Target, a ferric uptake regulator family protein from Clostridium: MNWENLLKDKKIKVTRARIDILKILQECQKSMTAEHIYSIFCEHNKDVNISTIYRSLELFEEKNIVDKVFLPEGVNGFSLKKDDHKHRLKCEVCNKEILVHCPFKQIEELINSEANFKITDHSITLKGICEDCNDKNNKEKHN

Starting binder, a nanobody (VHH): QVQLQESGGGLVQPGGSLRLSCAASGTISRLFSMGWYRQAPGKERELVASISYDDDTNYAESVEGRFTISRDNVKNTLYLQMNSLKPEDTAMYYCRDALYDSWGQGTQVTVSS

Folding the sequences together gives this model.
Amino acid sequence: MNWENLLKDKKIKVTRARIDILKILQECQKSMTAEHIYSIFCEHNKDVNISTIYRSLELFEEKNIVDKVFLPEGVNGFSLKKDDHKHRLKCEVCNKEILVHCPFKQIEELINSEANFKITDHSITLKGICEDCNDKNNKEKHN
Amino acid sequence: QVQLQESGGGLVQPGGSLRLSCAASGTISRLFSMGWYRQAPGKERELVASISYDDDTNYAESVEGRFTISRDNVKNTLYLQMNSLKPEDTAMYYCRDALYDSWGQGTQVTVSS
């Protein structure tokens, strides 16, 4: 992955620290706390303070580069959005289909933590009512 | 669930050389953020050398120029080449994986006449 180009595409100022945070998150493949990331920088004598790491992670969340999940330890963990796959959401009325991003990430982290399991696959079925069909239904119900 | 196993320690005369190895196994695809630490009797464990994900190395002042850290991501093995050994280098040497917060059991290095 070329992190410099990703940051440029997202209109984020490219810094060495931000690239390094992304490399660490990519390698770990699980949610990491800002404190763990900081300790890695410290062990390699990198001059980065923890506030810079927090600000970078928050910015990455705002720009949809990482997910933030609440860990059982009572702190926030961060992980790269690895789930490029999308799920089909089908309108029950008109059969219109759209693609939505997988919502399963936070549930997976909880299950992995509590069950001592690594989830390797999942399947979800999403059904609903599209906006057009819902507006028609709402007009019929609301006088 | 990373296991680290050091080897290559031993007794050596001042001025001699040793090469430590640390084999990594378990749920690990490569050596990403690694280091060697040492602990002499009655002293705190101290960083000797580290090698980061971008191949930057860092050395304690007391060993710079004499020790070289390296890694082989094909074999998942970390190395410490120790040249010009001094009695002050006598310690238990530990392999460290910072990403998985893991330590090896250590290998003893003794430098004496």

The site is mostly helical. It includes target residues R16, D20, K23, I24, E27, H36, I40, F41, E43 and H44 in helices, and C28, M32, N45 and K46 in loops. The nanobody meets it with all three CDR loops and framework residue Y37. Numbering runs sequentially along each chain rather than following an antibody scheme.

Every structure here is modeled, so read each effect on binding as a prediction, not a measurement. Each trial makes one mutation in the template, the best design so far, and is judged against it.

## Trial 1: S29R

Problem: Binder S29, in CDR1, only grazes target E27. Is the S29R variant worth pursuing for binding?

Solution: No, it is predicted to bind far worse, and the template stays. The variant has no reliable pose. An arginine near a glutamate looks attractive, but binder R30 already pairs with E27, so a second may only crowd it.

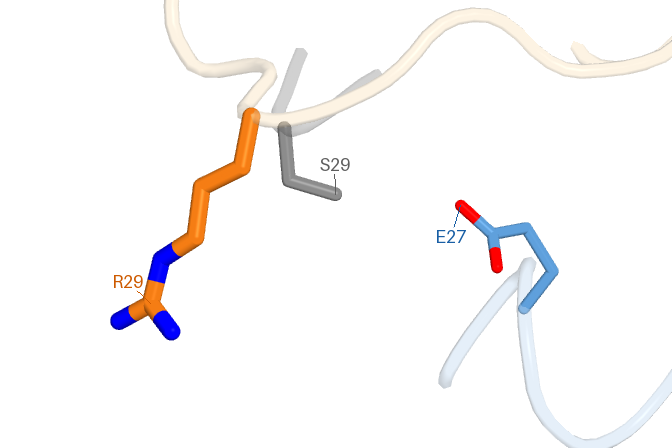
S29R laid onto the earlier pose near target E27, with the old side chain gray, the new one orange and target residues blue. Each close-up shows one of several predicted models, with close polar atoms joined by dashes; the text goes by what most predictions agree on, which may be fewer bonds.

## Trial 2: L99F

Problem: Binder L99, in CDR3, packs against target E27, C28 and M32, and its backbone hydrogen-bonds to H36. Does L99F reduce the binder's affinity for the target?

Solution: Yes, predicted affinity falls sharply, so leucine stays. No convincing complex emerges. A rigid phenyl ring may be too large for the space that leucine fills.

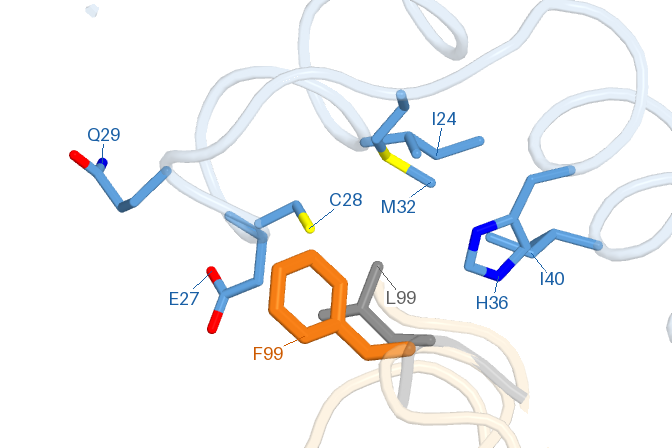
L99F laid onto the earlier pose, with target residues including E27, C28, M32 and H36.

## Trial 3: S50G

Problem: Binder S50, in CDR2, hydrogen-bonds to target H44. If S50G were adopted, would it be worth keeping for binding purposes?

Solution: Yes, predicted binding improves, and this variant becomes the template. G50 hardly touches H44, but binder N58 now packs against target H44 and N45 and hydrogen-bonds to the backbone of E43. Removing the serine side chain probably lets this part of CDR2 settle closer, repaying the lost bond.

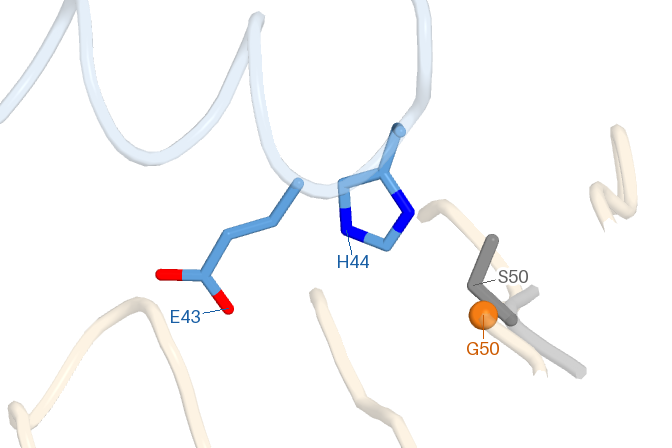
S50G with target E43 and H44.

## Trial 4: S52Q

Problem: Binder S52, in CDR2, rests against target H44. Would swapping the template for the S52Q variant improve our hit?

Solution: No, it is a large predicted setback and is dropped. The binder's placement becomes uncertain. Glutamine reaches much farther than serine and may not fit so close to H44.

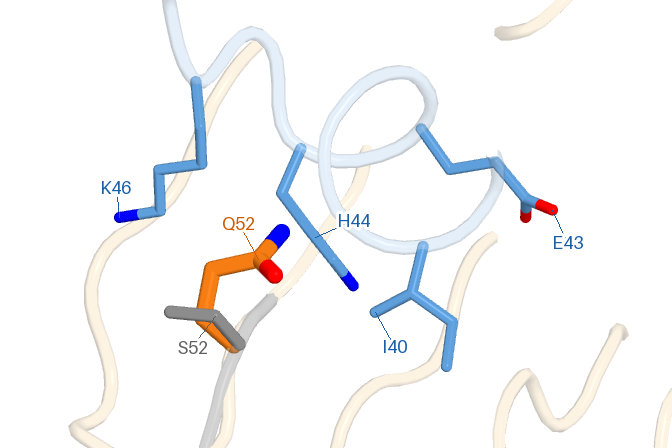
S52Q laid onto the earlier pose, with target I40, E43, H44 and K46.

## Trial 5: L99V

Problem: In the present template, binder L99 in CDR3 packs against target E27, C28 and M32. Is the L99V variant worth pursuing for binding?

Solution: No, it is expected to bind worse, so leucine remains. V99 makes a backbone hydrogen bond to H36, and binder R96 gains packing on target E43, but the valine loses E27 and M32. With phenylalanine also disfavored, the likely lesson is that this spot needs leucine's reach without extra bulk.

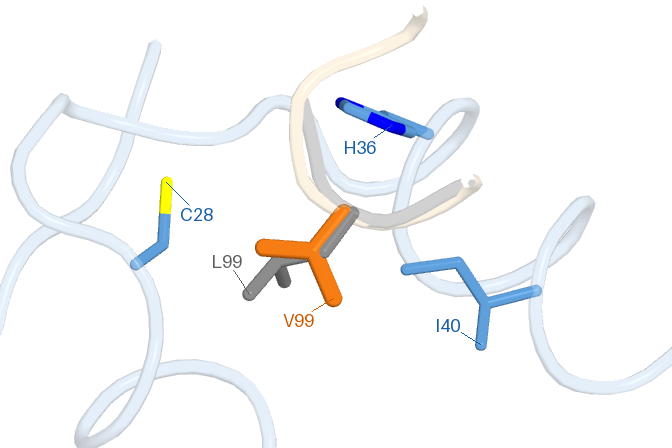
L99V with target C28, H36 and I40, the old binder laid onto the new pose.

## Trial 6: Y53V

Problem: Binder Y53, in CDR2, touches target D20, K23 and I24 in the starting design but has no consistent contact in the present template. Does Y53V reduce affinity?

Solution: Yes, the predicted loss is large, and tyrosine stays. The variant finds no dependable pose. The template's contacts do not explain this, though valine may be too short to cover the surface that the ring can reach.

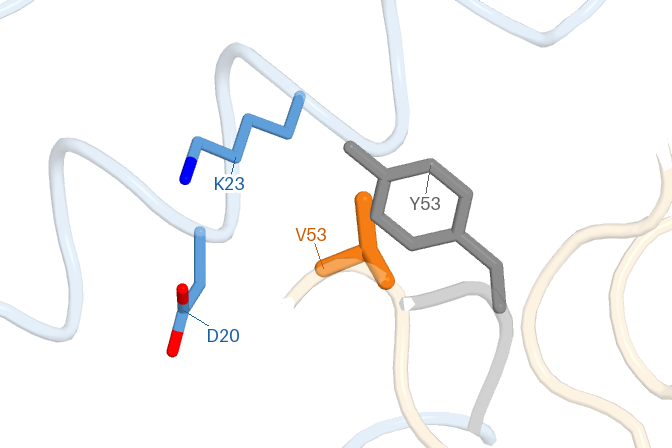
Y53V with target D20 and K23.

## Trial 7: F32W

Problem: Binder F32, in CDR1, lies against target I24 and E27. If F32W were adopted, would it be worth keeping?

Solution: No, predicted binding declines, so it is not kept. W32 touches both residues and adds K23, so lost contacts are not the explanation. The larger ring may simply fit less comfortably against this helix.

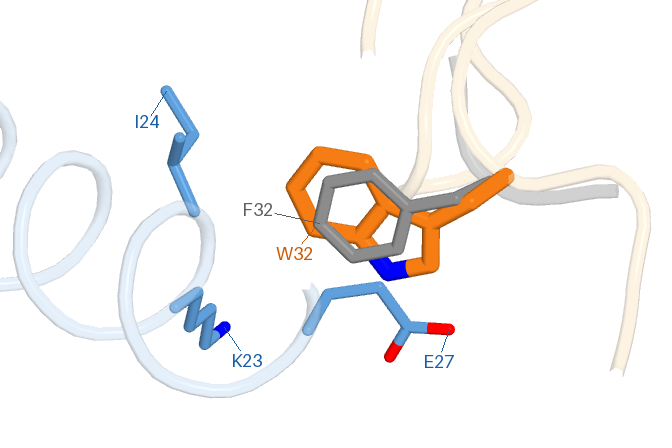
F32W with target K23, I24 and E27.

## Trial 8: Y53R

Problem: Binder Y53 in CDR2 still has no lasting hold on the target. Would swapping the template for the Y53R variant improve our hit?

Solution: No, the prediction is a major setback, and the template is unchanged. There is no trustworthy pose to inspect. Arginine brings positive charge near target K23 and, like valine, lacks an aromatic ring; either could matter.

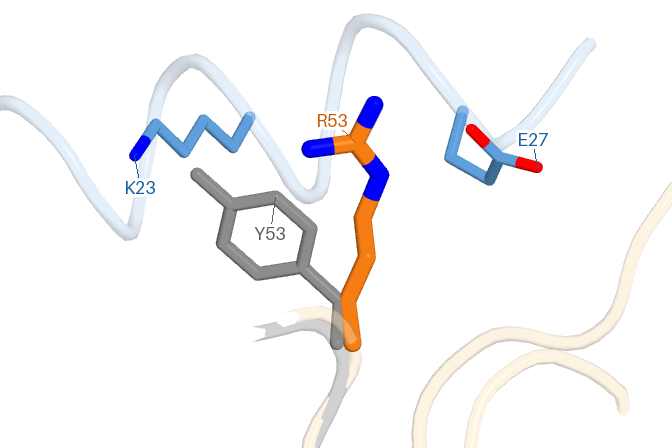
Y53R laid onto the earlier pose, with target K23 and E27.

## Trial 9: R96Q

Problem: Binder R96, in CDR3, forms a salt bridge with target E43. Is the R96Q variant worth pursuing for binding?

Solution: No, modeled binding is much worse, so arginine stays. The variant does not settle convincingly on the target. Glutamine can make hydrogen bonds but is neutral, which suggests that the charge pairing helps anchor CDR3.

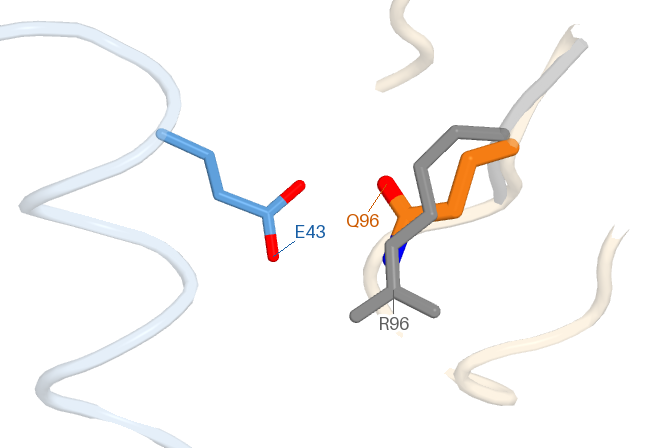
R96Q laid onto the earlier pose, with target E43.

## Trial 10: S52D

Problem: Binder S52 in CDR2 packs against target H44. Does S52D reduce the binder's affinity?

Solution: No, it raises predicted affinity, and the template now carries S50G and S52D. D52 keeps the H44 contact and adds a salt bridge to target K46, while binder D54 gains one to target K23. Aspartate is shorter than glutamine and negatively charged, so it plausibly fits beside the histidine while engaging the lysine.

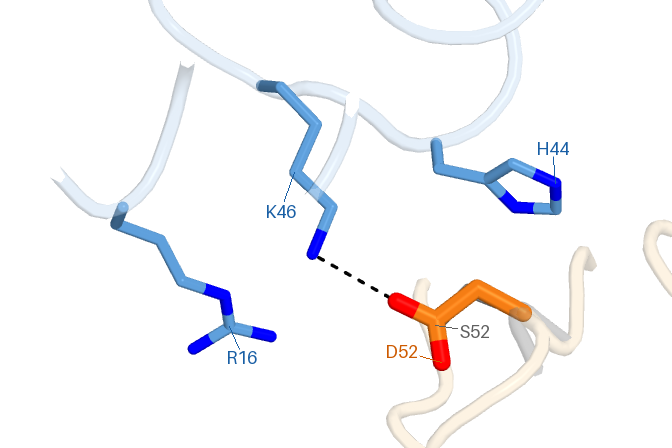
S52D with target R16, H44 and K46.

## Trial 11: F32L

Problem: Binder F32 in CDR1 now packs against target K23, I24 and E27. Would F32L be worth keeping if adopted?

Solution: No, computed binding declines steeply, and phenylalanine stays. L32 retains only E27. Binder D54 gains packing on target K23, but binder R30 stops packing on E27, and binder N58 loses its E43 bond and N45 contact. Leucine seems to cover too little of the helix and tryptophan to be oversized, leaving phenylalanine the closest fit of the three.

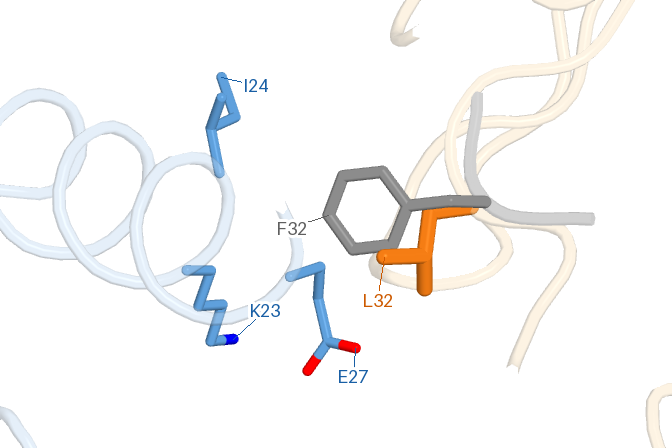
F32L with target K23, I24 and E27.

## Trial 12: R96T

Problem: Binder R96 in CDR3 still pairs with target E43. Would swapping the template for the R96T variant improve our hit?

Solution: No, it is a severe predicted setback and is discarded. T96 makes no stable contact and the pose shifts, breaking the salt bridge from binder D54 to target R16 and the backbone bond from binder L99 to target H36. Both neutral replacements fare badly, so arginine's reach and charge probably help position the whole binder.

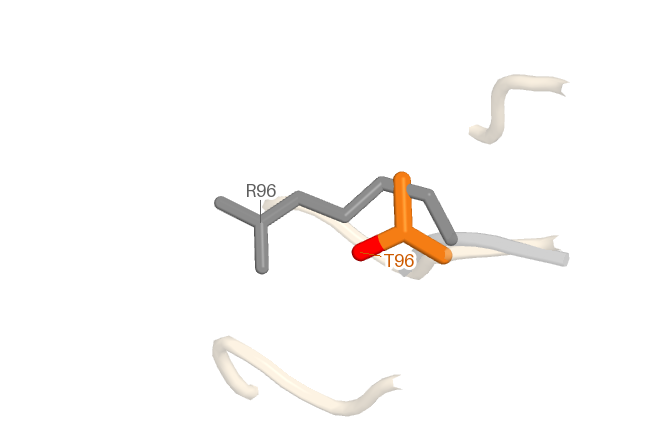
R96T, with the old binder laid onto the new pose and no target residue near enough to be drawn.

## Trial 13: Y53W

Problem: In the present template, binder Y53 in CDR2 again hydrogen-bonds to target D20 and packs against D20, K23 and I24. Is the Y53W variant worth pursuing for binding?

Solution: Yes, it is predicted to bind better, and Y53W joins the template. W53 keeps all those contacts and also reaches target I40, F41 and H44. The indole can still donate a hydrogen bond while covering more nonpolar surface. Together with the valine and arginine results, this suggests a preference for a broad aromatic ring.

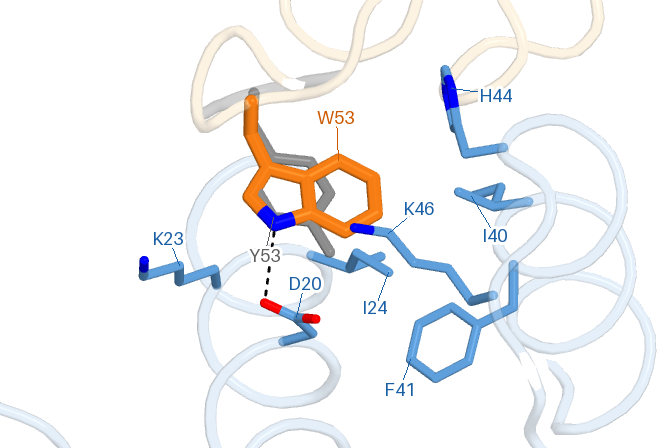
Y53W with target D20, K23, I24, I40, F41, H44 and K46.

## Trial 14: D54R

Problem: Binder D54, in CDR2, forms salt bridges with target R16 and K23 but sits near the like-charged D20. Does D54R reduce affinity?

Solution: Yes, expected affinity drops greatly, so aspartate remains. No credible pose is found. Reversing the charge might suit D20, but it would also turn the attraction to R16 and K23 into repulsion, which likely matters more.

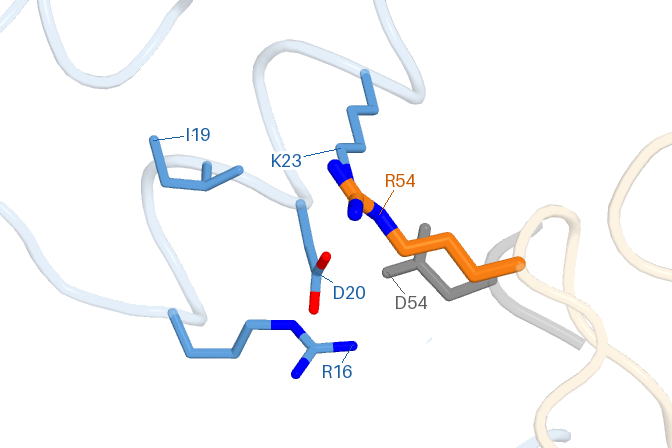
D54R laid onto the earlier pose, with target R16, I19, D20 and K23.

## Trial 15: I51L

Problem: Binder I51, in CDR2, just brushes target H44. If I51L were adopted, would it be worth keeping for binding purposes?

Solution: Not especially; predicted binding barely changes, and the template keeps isoleucine. L51 touches H44 just as lightly. Exchanging similar nonpolar side chains probably matters little at a position so marginal to the interface.

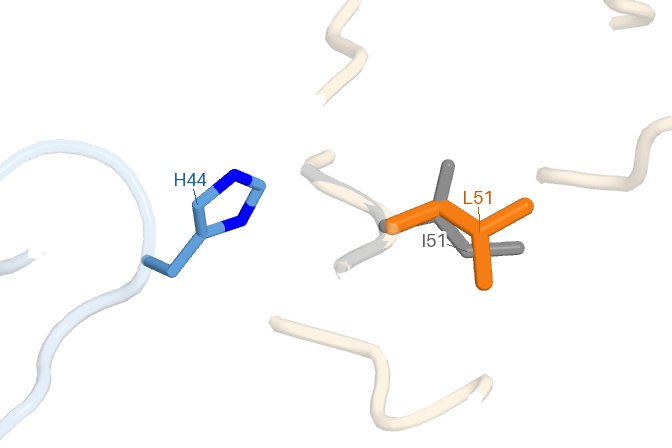
I51L with target H44.

## Trial 16: D52T

Problem: Binder D52 in CDR2 packs against target H44 and pairs with K46. Would swapping the template for the D52T variant improve our hit?

Solution: No, the modeled setback is large, and aspartate stays. T52 still touches H44, but the salt bridge disappears and binder W53 loses its own H44 contact. Missing charge is the likely cause, perhaps compounded by threonine's branching. Of the residues tried here, only aspartate is both short and acidic.

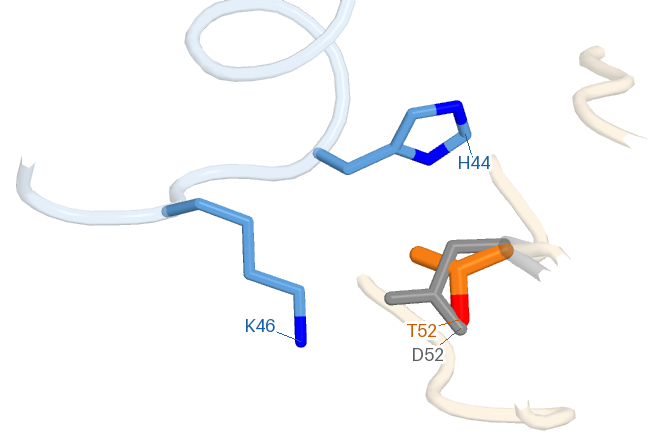
D52T with target H44 and K46, the old binder laid onto the new pose.

## Trial 17: S33I

Problem: Binder S33, in CDR1, hydrogen-bonds to target H44. Is the S33I variant worth pursuing for binding?

Solution: No, it is predicted to bind far worse, so serine stays. I33 packs against target I40 and H44, but its side chain cannot hydrogen-bond. Binder D52 and W53 both lose H44, and binder N58 loses its bond to the target E43 backbone. The added bulk appears to push CDR2 away from its partners.

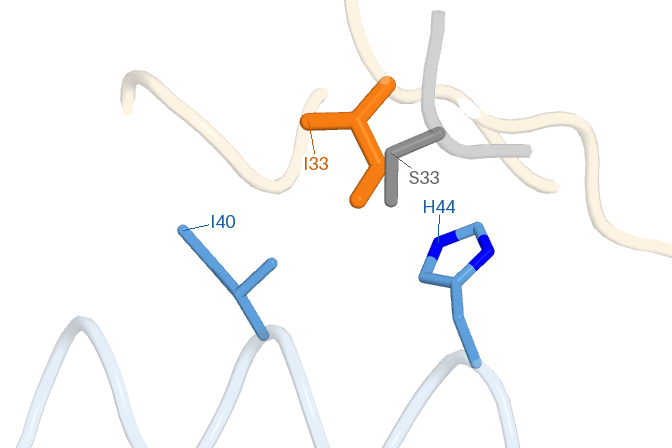
S33I with target I40 and H44.

## Trial 18: N58K

Problem: Binder N58, in CDR2, hydrogen-bonds to the backbone of target E43 and packs against H44 and N45. Does N58K reduce affinity?

Solution: Yes, it reduces predicted affinity, and asparagine is retained. K58 keeps only the N45 contact. A long, flexible lysine probably cannot reproduce the short amide's placement against the target backbone.

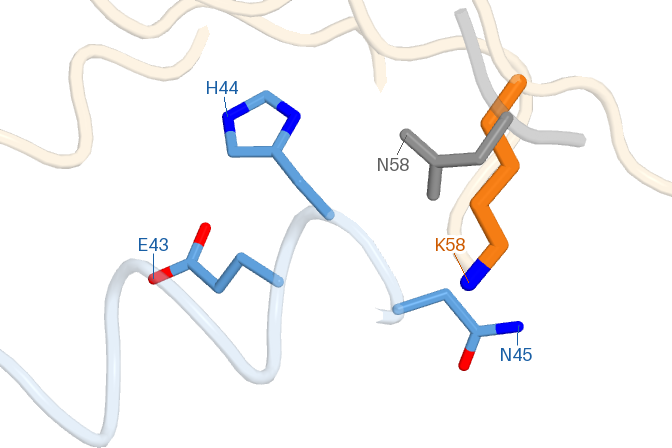
N58K with target E43, H44 and N45.

## The resulting design

The best design is the one from trial 13, carrying S50G, S52D and Y53W, all in CDR2. It is predicted to bind far better than the starting nanobody, and its interface is modeled with confidence.

Final sequence: QVQLQESGGGLVQPGGSLRLSCAASGTISRLFSMGWYRQAPGKERELVAGIDWDDDTNYAESVEGRFTISRDNVKNTLYLQMNSLKPEDTAMYYCRDALYDSWGQGTQVTVSS

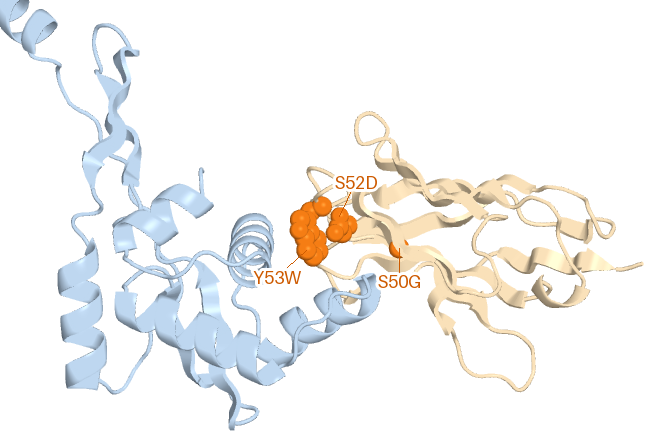
The final complex, with the target pale blue, the binder pale orange and the side chains that differ from the start as orange spheres.

## What this target wants

The predictions favor a close, uncrowded fit around target H44. On the binder, that means a small hydrogen-bonding serine at 33, glycine at 50 and an asparagine at 58 that reaches the target E43 backbone. Bulk at 33 and a long lysine at 58 are best avoided, while binder position 51 is indifferent to the one conservative mutation tried.

They also favor nonpolar side chains sized to each spot. Binder W53 spans target I24, I40 and F41 while bonding to D20, and nonaromatic replacements do poorly there. Binder F32 suits the helix at target K23, I24 and E27, and binder L99 suits target E27, C28 and M32. At those two positions, both the larger and the smaller substitutes weaken predicted binding.

Finally, the predictions favor matched charges: binder aspartates at 52 and 54 facing target K46, R16 and K23, and binder R96 facing target E43. Binder R30, Y37, D56 and A98 add polar contacts but are untested. Avoid neutralizing 52 or 96, reversing the charge at 54, or adding an arginine at 29.